# Tuning a minibinder against CysO, side chain by side chain

The target was the bacterial sulfur carrier protein CysO: MNVTVSIPTILRPHTGGQKRVSASGDTLGAVISDLEANYSGISERLVDNGKLHRFVNIYVNDEDVRFSGGLDTEIADGDSVTILPAVAGG

The starting design was a minibinder of 76 residues: SAQDRFERRLIATAEDVIRDAERHPTDKMHFFALLFHDALEKYLRANPNAIHKARMEQLHRRLAELRDEWERRQAQ

Co-folded model of the target and the binder:
Amino acid sequence: MNVTVSIPTILRPHTGGQKRVSASGDTLGAVISDLEANYSGISERLVDNGKLHRFVNIYVNDEDVRFSGGLDTEIADGDSVTILPAVAGG
Amino acid sequence: SAQDRFERRLIATAEDVIRDAERHPTDKMHFFALLFHDALEKYLRANPNAIHKARMEQLHRRLAELRDEWERRQAQ
Repeated sequence: MNVTVSIPTILRPHTGGQKRVSASGDTLGAVISDLEANYSGISERLVDNGKLHRFVNIYVNDEDVRFSGGLDTEIADGDSVTILPAVAGG
Repeated sequence: SAQDRFERRLIATAEDVIRDAERHPTDKMHFFALLFHDALEKYLRANPNAIHKARMEQLHRRLAELRDEWERRQAQ
């Protein structure tokens, strides 16, 4: 599955300044592993002890993945992934 | 209010980031300090009538200090 990942400003040094990058995987976890293979150091900022880091939120097609299985969230071809600081309430 | 609750959550999370970064000044915690410095800056710019403005400005300054300290280390 191919997805577009929107990169927050602070992570862009890890992607050579790109705001959006392509990645592949059938789950969010696989997508993050693919990102790590191409952009060293990004996975440790997104994942902690097998779970999303408590200081980041990730959305797949505008849905917070904490409500769809976290790293096990299934990815469909053409999905959009957005990485944000964990400031959403509730 | 929803604004009050959101600002309190942002503050609490930024406080946790600062505490963790002070205890463990690692590259990862430097990244989180930058992430939340940016988040506070954007929120304060977009919300000039923030309910907890003074506290968020204080945290924004603390995060900037942590950023500056980290950058000085990298210059060695």

Binding was never measured, and every structure and outcome here is a computational prediction.

## Helix 2 and the surface around CysO's Pro85

The first mutant, Leu35Phe, raised predicted affinity over the starting design. On the binder's second helix, Leu35 had rested against the target's Ile10 and Pro85. Phenylalanine kept both and also reached Pro8 and Leu84, so its broad ring probably covered this nonpolar patch more fully. Elsewhere, binder Asp27 gained a salt bridge to target Arg45, and binder Phe32 met target Val56. This mutant became the baseline, the design on which further mutations were made and against which they were judged.

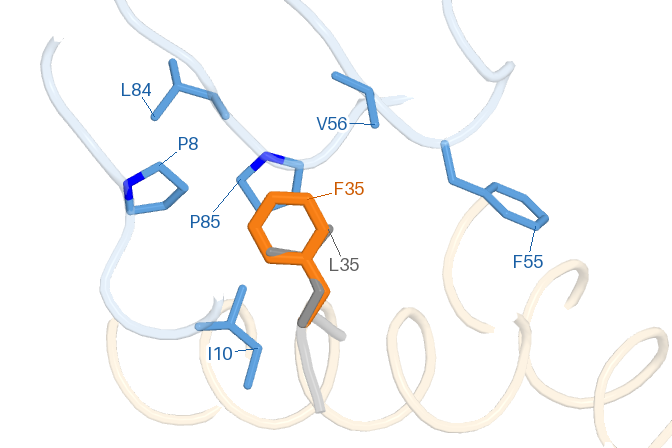
Leu35Phe, with the old side chain in gray, the new one in orange and target residues in blue, including Pro8, Ile10, Leu84 and Pro85. The close-ups each come from a single predicted structure, whose polar contacts are dashed; the text follows the consensus of the predictions, so the two can differ.

Next door, Phe36Tyr left predicted affinity essentially unchanged. Phenylalanine had lain against CysO's Phe55, Pro85 and Ala86. Tyrosine still leaned on Phe55 and Pro85, and it hydrogen bonded to the backbone of Phe55 and Ala86. A hydroxyl must give up bonds to water to make such contacts, which may have cancelled the gain. The baseline kept Phe36.

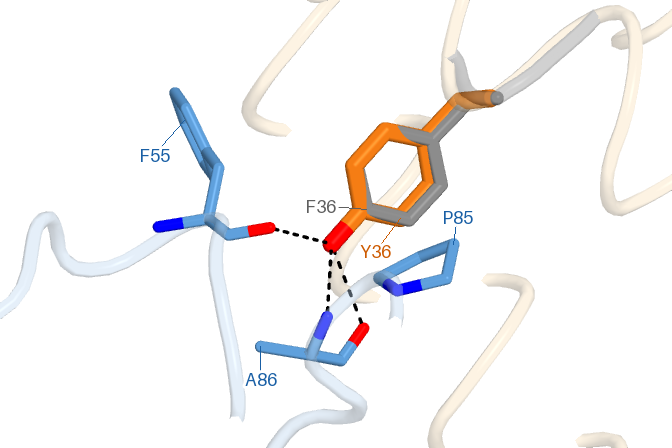
Phe36Tyr beside the target's Phe55, Pro85 and Ala86.

## Around CysO's Phe55

On the binder's first helix, Val17Trp sent predicted affinity sharply down. Valine had sat against the target's Phe55, but with tryptophan the complex could no longer be modelled reliably. A likely reading is that the bulky indole did not fit a space suited to a small side chain.

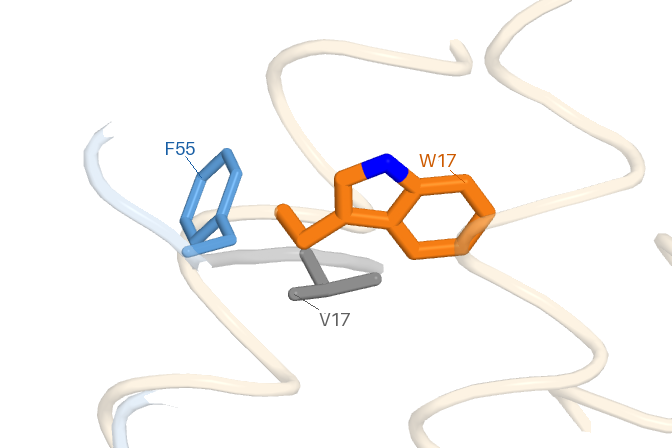
Val17Trp next to the target's Phe55.

A double mutant on helix 2, Phe32Gln with Lys42Tyr, was strongly disfavored by the calculation. In the baseline, Phe32 had touched the target's His53, Phe55 and Val56, while Lys42 had hydrogen bonded to its Thr9. The mutant had no dependable binding arrangement to inspect. Losing either the aromatic surface or the lysine's hydrogen bond could have contributed.

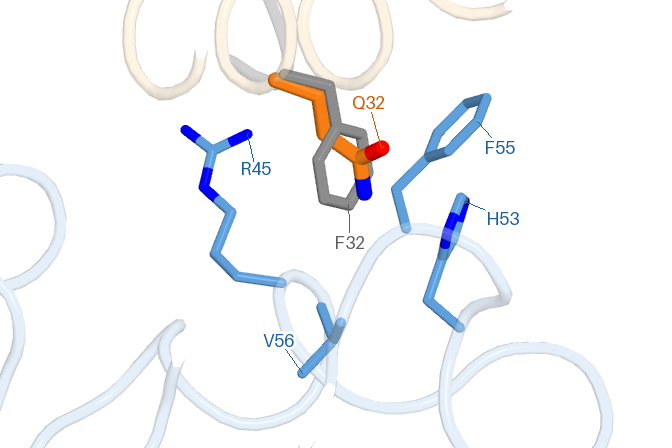
Phe32Gln, laid onto the baseline's pose, with the target's Arg45, His53, Phe55 and Val56.

Phe32Asp, made alone, was predicted to diminish binding greatly. Once more the binder's placement was uncertain, and this time position 32 was solely responsible. Aspartate is short and charged, so it probably could not replace the ring against the target's His53, Phe55 and Val56, and it would have been costly to shield from water.

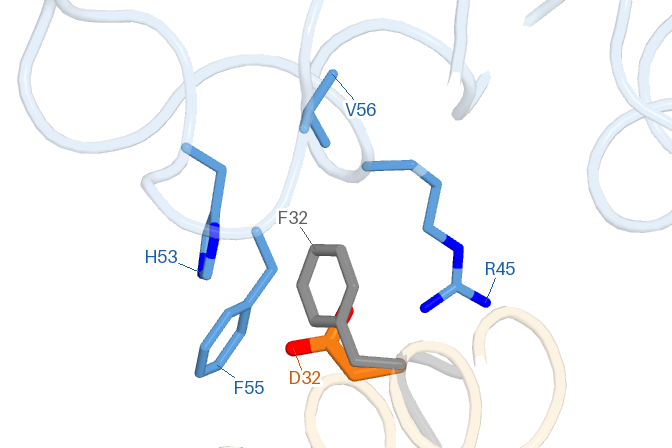
Phe32Asp, superimposed on the baseline's pose, near the target's Arg45, His53, Phe55 and Val56.

Pairing Val17Trp with Phe35Ile gave far lower predicted affinity. Val17 had met the target's Phe55, and Phe35 its Pro8, Ile10, Leu84 and Pro85, but the new contacts could not be established. Because Val17Trp had already caused a large drop alone, this mutant said little about isoleucine at position 35.

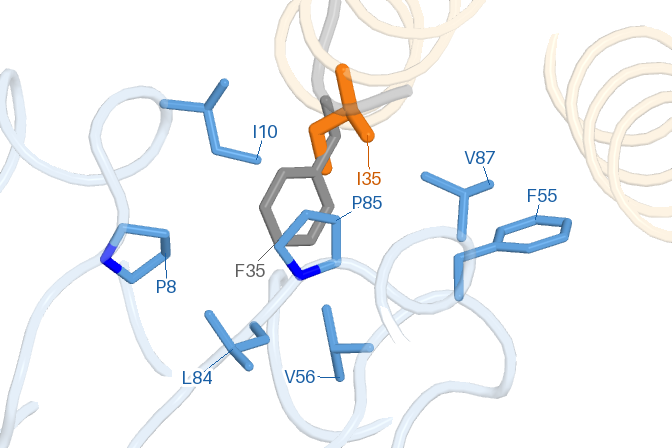
Phe35Ile among target residues including Pro8, Ile10, Leu84 and Pro85.

## Helix 1 and CysO's Val87

With Leu10Arg, predicted affinity held about level. Leucine had made a nonpolar contact with Val87 in the target's C-terminal tail, whereas arginine only grazed Pro85, Ala86 and Val87. That suggested the leucine contact contributed little. The mutation was not carried forward.

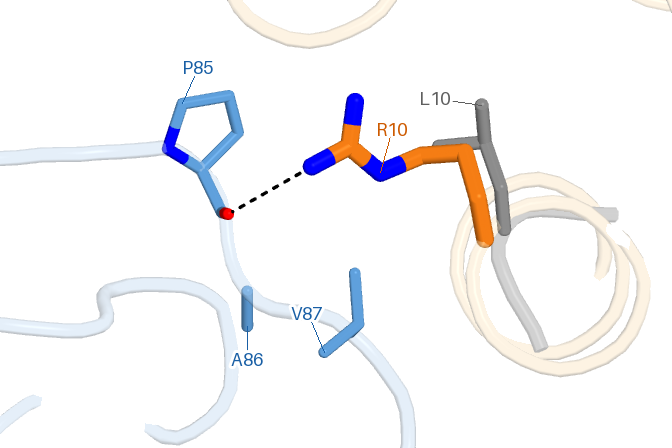
Leu10Arg alongside the target's Pro85, Ala86 and Val87.

At the same position, Leu10Ile underperformed the baseline in silico. Isoleucine touched the target's Val87 just as leucine had, so the contacts did not explain the drop. One possibility is that isoleucine, which branches close to the backbone, suited the helix less well than either leucine or arginine.

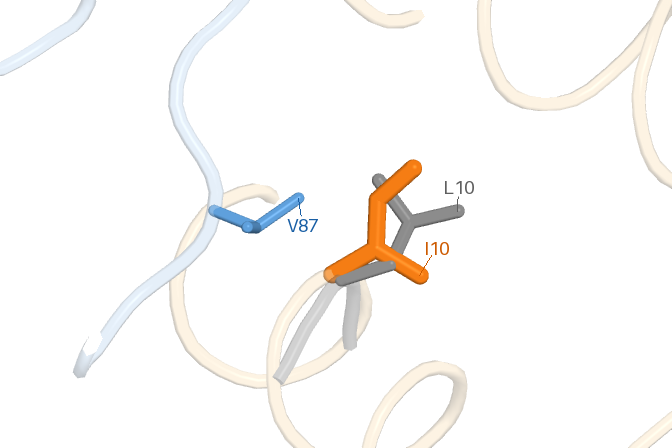
Leu10Ile with the target's Val87.

## CysO's Arg45, Arg54 and their surroundings

Predicted affinity fell when Asp20Glu was combined with Phe32Trp. Glutamate preserved the binder's salt bridge to target Arg54. Tryptophan retained the contacts with target His53, Phe55 and Val56, reached Arg45 and hydrogen bonded to His53. However, binder Thr13 lost touch with target Phe55, and the salt bridges from binder Asp27 and Lys28 to target Arg45 and Asp48, respectively, disappeared. The larger ring may have gained its contacts at its neighbors' expense, although the two mutations were not separated.

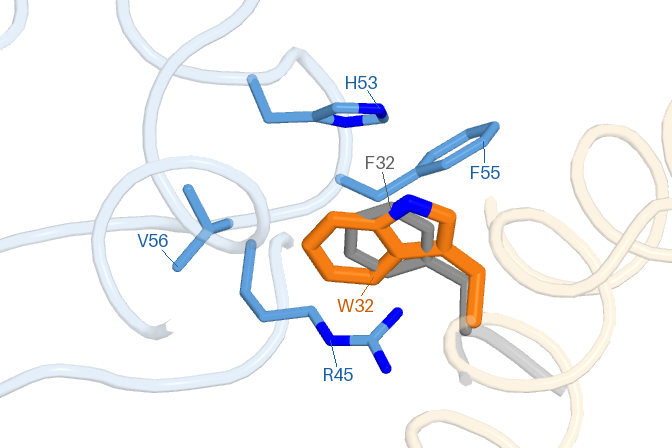
Phe32Trp with the target's Arg45, His53, Phe55 and Val56.

Phe6Tyr together with Lys28Leu was predicted to boost binding. On helix 1, tyrosine lay against the target's Val87 as phenylalanine had. On helix 2, position 28 traded a salt bridge with target Asp48 for contact with Arg45. Exposed salt bridges are often worth little, and leucine can nestle against the hydrocarbon stretch of an arginine, so the trade may have helped, though the tyrosine could also have contributed. Both mutations entered the baseline.

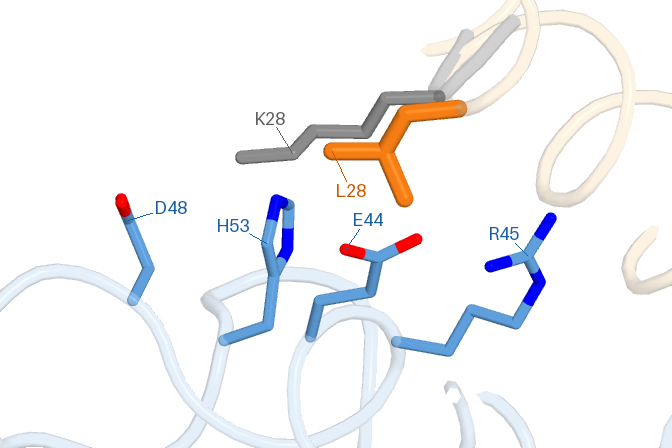
Lys28Leu near the target's Glu44, Arg45, Asp48 and His53.

The mutant carrying Leu34Glu and Phe36Trp had much lower predicted affinity than this new baseline. Glutamate still touched the target's Ile10, but put a charge where leucine had offered a nonpolar surface. Tryptophan stayed against target Pro85 and Ala86, while exchanging the close fit against Phe55 for a hydrogen bond to that residue's backbone. Either the misplaced charge or the bulkier ring could have been costly.

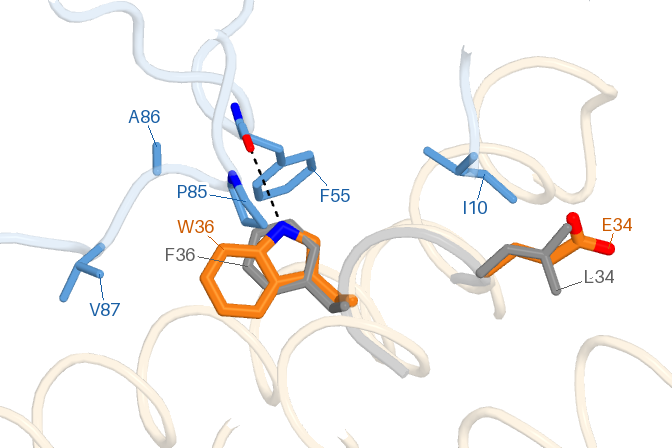
Phe36Trp and Leu34Glu with target residues including Ile10, Phe55, Pro85 and Ala86.

Asp20Glu and Asp27Glu, each lengthening an acidic side chain by one carbon, together outperformed the baseline in silico. Position 20 gave up its salt bridge to target Arg54 and only skimmed Arg54 and Phe55, while position 27 kept its bridge to target Arg45. Farther away, binder Arg9 gained a hydrogen bond from its backbone to that of target Ala88. The benefit may have come from a small shift in how the binder sat, since the mutated residues' own contacts did not account for it. Both glutamates were carried forward.

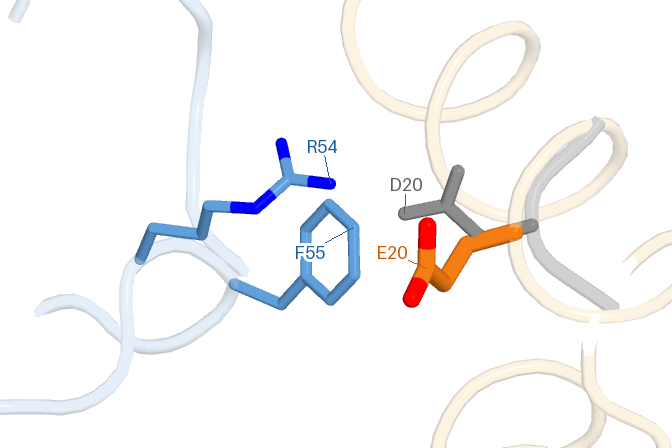
Asp20Glu beside the target's Arg54 and Phe55.

## CysO's Ile10 patch and C-terminal tail

Phe31Trp with Ala39Leu made predicted affinity fall steeply. Both larger side chains kept their predecessors' partners on the target: Ile10, Leu11 and Arg45 for position 31, and Pro85 for position 39. The differences appeared on helix 1. Binder Arg9 lost its contact with target Val87 and its backbone bond to Ala88, and binder Thr13 left target Phe55, although binder Leu10 picked up Val87. Extra bulk on helix 2, from either mutation, may have nudged helix 1 out of position.

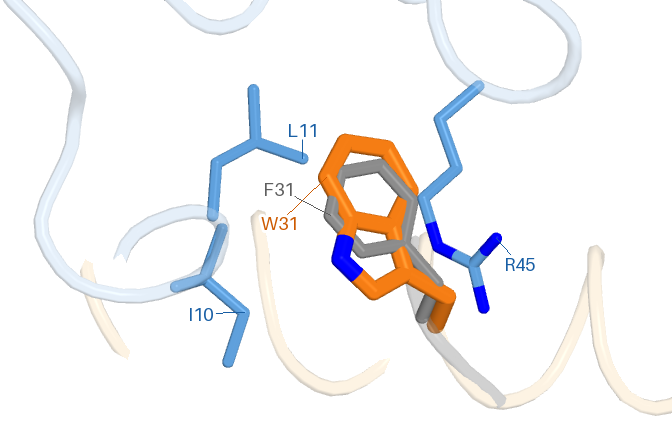
Phe31Trp against the target's Ile10, Leu11 and Arg45.

Tyr6Lys was disfavored by the calculation. Tyrosine had rested on the target's Val87, whereas lysine made only glancing contact with Val87 and Gly90. Since phenylalanine had also sat against that valine, an aromatic ring seemed a better partner for it than a flexible, charged chain.

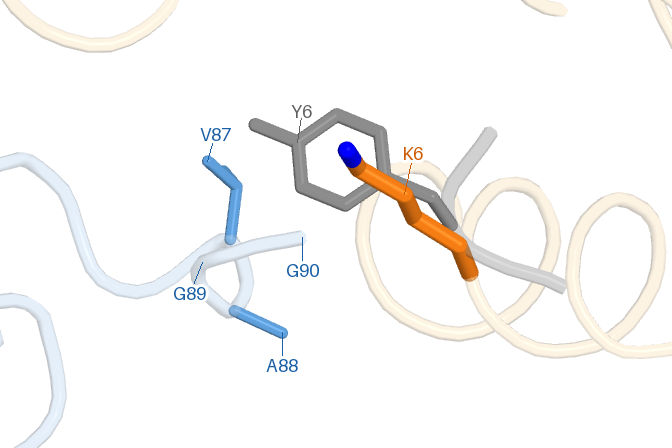
Tyr6Lys along the target's Val87, Ala88, Gly89 and Gly90.

Further along helix 1, Arg9Lys with Thr13Phe lowered predicted affinity. Arg9 had lain along the target's Val87 and Ala88, with its backbone bonded to Ala88, but lysine merely brushed the tail from Val87 to Gly90. At position 13, phenylalanine kept target Phe55 and Ala86 and added Val87, yet lost threonine's hydrogen bond to the Ala88 backbone. Binder Leu10 also gained contact with Val87. The added nonpolar contact apparently did not make up for the lost hydrogen bonds, though neither mutation could be singled out.

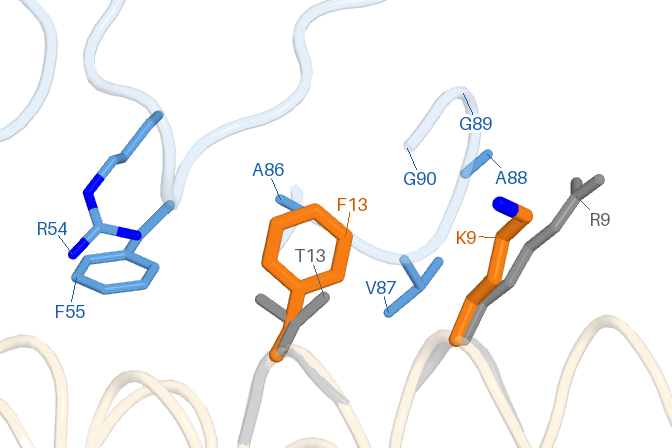
Thr13Phe and Arg9Lys with the target's Arg54, Phe55 and tail from Ala86 to Gly90.

Predicted affinity was far lower for Phe31Gln combined with Asp38Asn. Phe31 had fitted against the target's Ile10, Leu11 and Arg45, while Asp38 had scarcely reached its Thr9. The mutant gave no trustworthy model of the complex. Loss of the ring was the more plausible cause, given how peripheral Asp38 had been, but the pairing left that unproven.

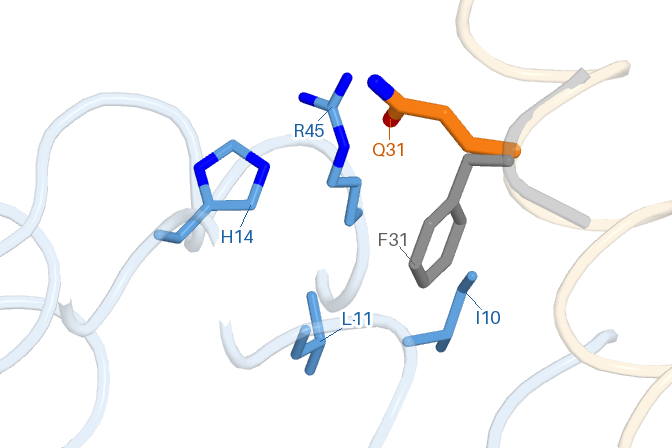
Phe31Gln, overlaid on the baseline's pose, with the target's Ile10, Leu11, His14 and Arg45.

The single mutation Phe31Tyr underperformed in silico by a wide margin. Tyrosine met the same target residues, Ile10, Leu11 and Arg45, so the contacts offered no explanation. Perhaps the added hydroxyl was crowded or cut off from water. A snug, largely nonpolar site would also fit the results of the mutants containing tryptophan or glutamine here.

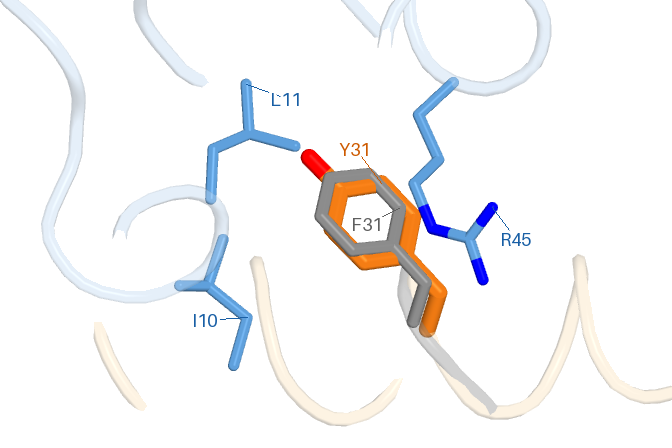
Phe31Tyr beside the target's Ile10, Leu11 and Arg45.

## The start of helix 2

Leu28Lys and Phe32His together were predicted to diminish binding severely. The restored lysine exchanged contact with target Arg45 for its earlier salt bridge to Asp48. Histidine touched target His53 and Phe55 and hydrogen bonded to His53, but no longer reached Val56. Binder Arg9 also lost its backbone bond to target Ala88, and binder Thr13 its contact with target Ala86. The smaller, more polar ring may have filled the site poorly, and removing Leu28 may have added to the cost.

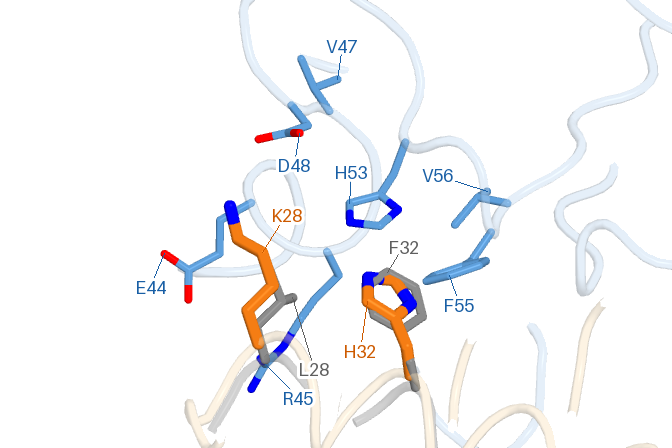
Phe32His and Leu28Lys among target residues including Arg45, Asp48, His53, Phe55 and Val56.

With Met29Tyr, predicted affinity fell. Both side chains touched the target's Phe55, but in the mutant binder Thr13 lost contact with target Ala86. Flexible methionine may have adapted to Phe55 more easily than a rigid ring could, and it stayed in the baseline.

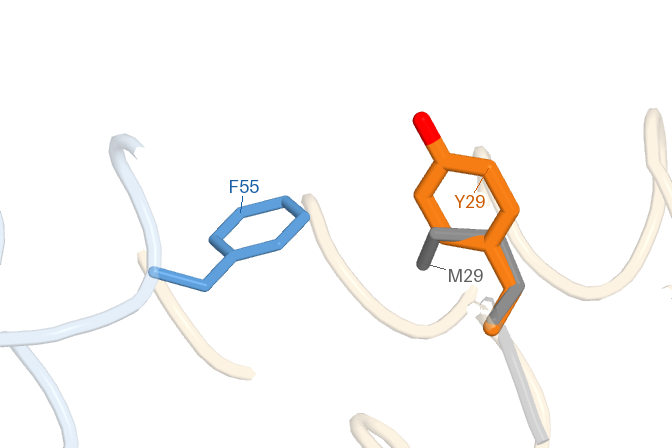
Met29Tyr next to the target's Phe55.

## The interface as a whole

The best design carried Phe6Tyr, Asp20Glu, Asp27Glu, Lys28Leu and Leu35Phe. Its predicted affinity was far higher than the starting design's, and its interface was modelled with confidence.

Its sequence was: SAQDRYERRLIATAEDVIREAERHPTELMHFFALFFHDALEKYLRANPNAIHKARMEQLHRRLAELRDEWERRQAQ

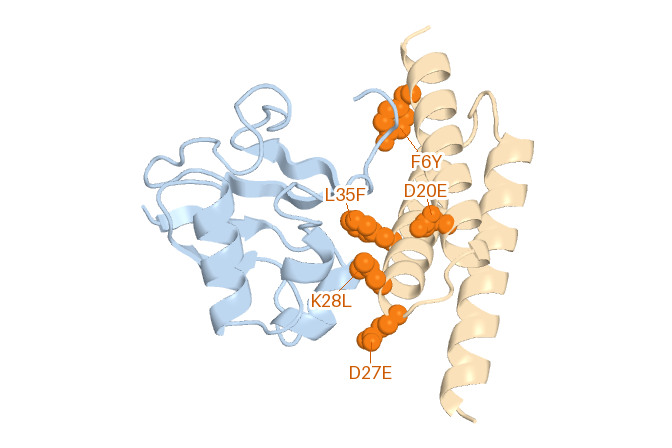
The final complex, with CysO in pale blue, the binder in pale orange and the side chains that differ from the start as orange spheres.

Above all, the predictions favored a cluster of phenylalanines on binder helix 2. Phe31 faced the target's Ile10, Leu11 and Arg45, and Phe32 its His53, Phe55 and Val56. Phe35 spanned CysO's Pro8, Ile10, Leu84 and Pro85, and was the only gain traced to a single mutation. Phe36 covered target Phe55, Pro85 and Ala86, where tyrosine did about as well. Around this core, the calculation preferred the binder's compact Val17 and flexible Met29 to the aromatic residues tried beside target Phe55.

At the edges, the favored binder met target Arg45 with an acidic Glu27 and a nonpolar Leu28, both introduced in double mutants, and paired Asp16, which was never varied, with target Arg54. It held CysO's tail with an aromatic residue at position 6 against Val87, and with hydrogen bonds from binder Arg9 and Thr13 to the backbone of Ala88.

The predictions argued against aspartate at binder position 32, tryptophan at 17, lysine at 6, isoleucine at 10 and even one added hydroxyl at 31. Every mutant that replaced Phe31 or Phe32 was disfavored, whether the replacement was larger or more polar. In these models, extra contacts were no guarantee of higher predicted affinity, particularly when the binder lost its hold on Phe55 or the tail elsewhere.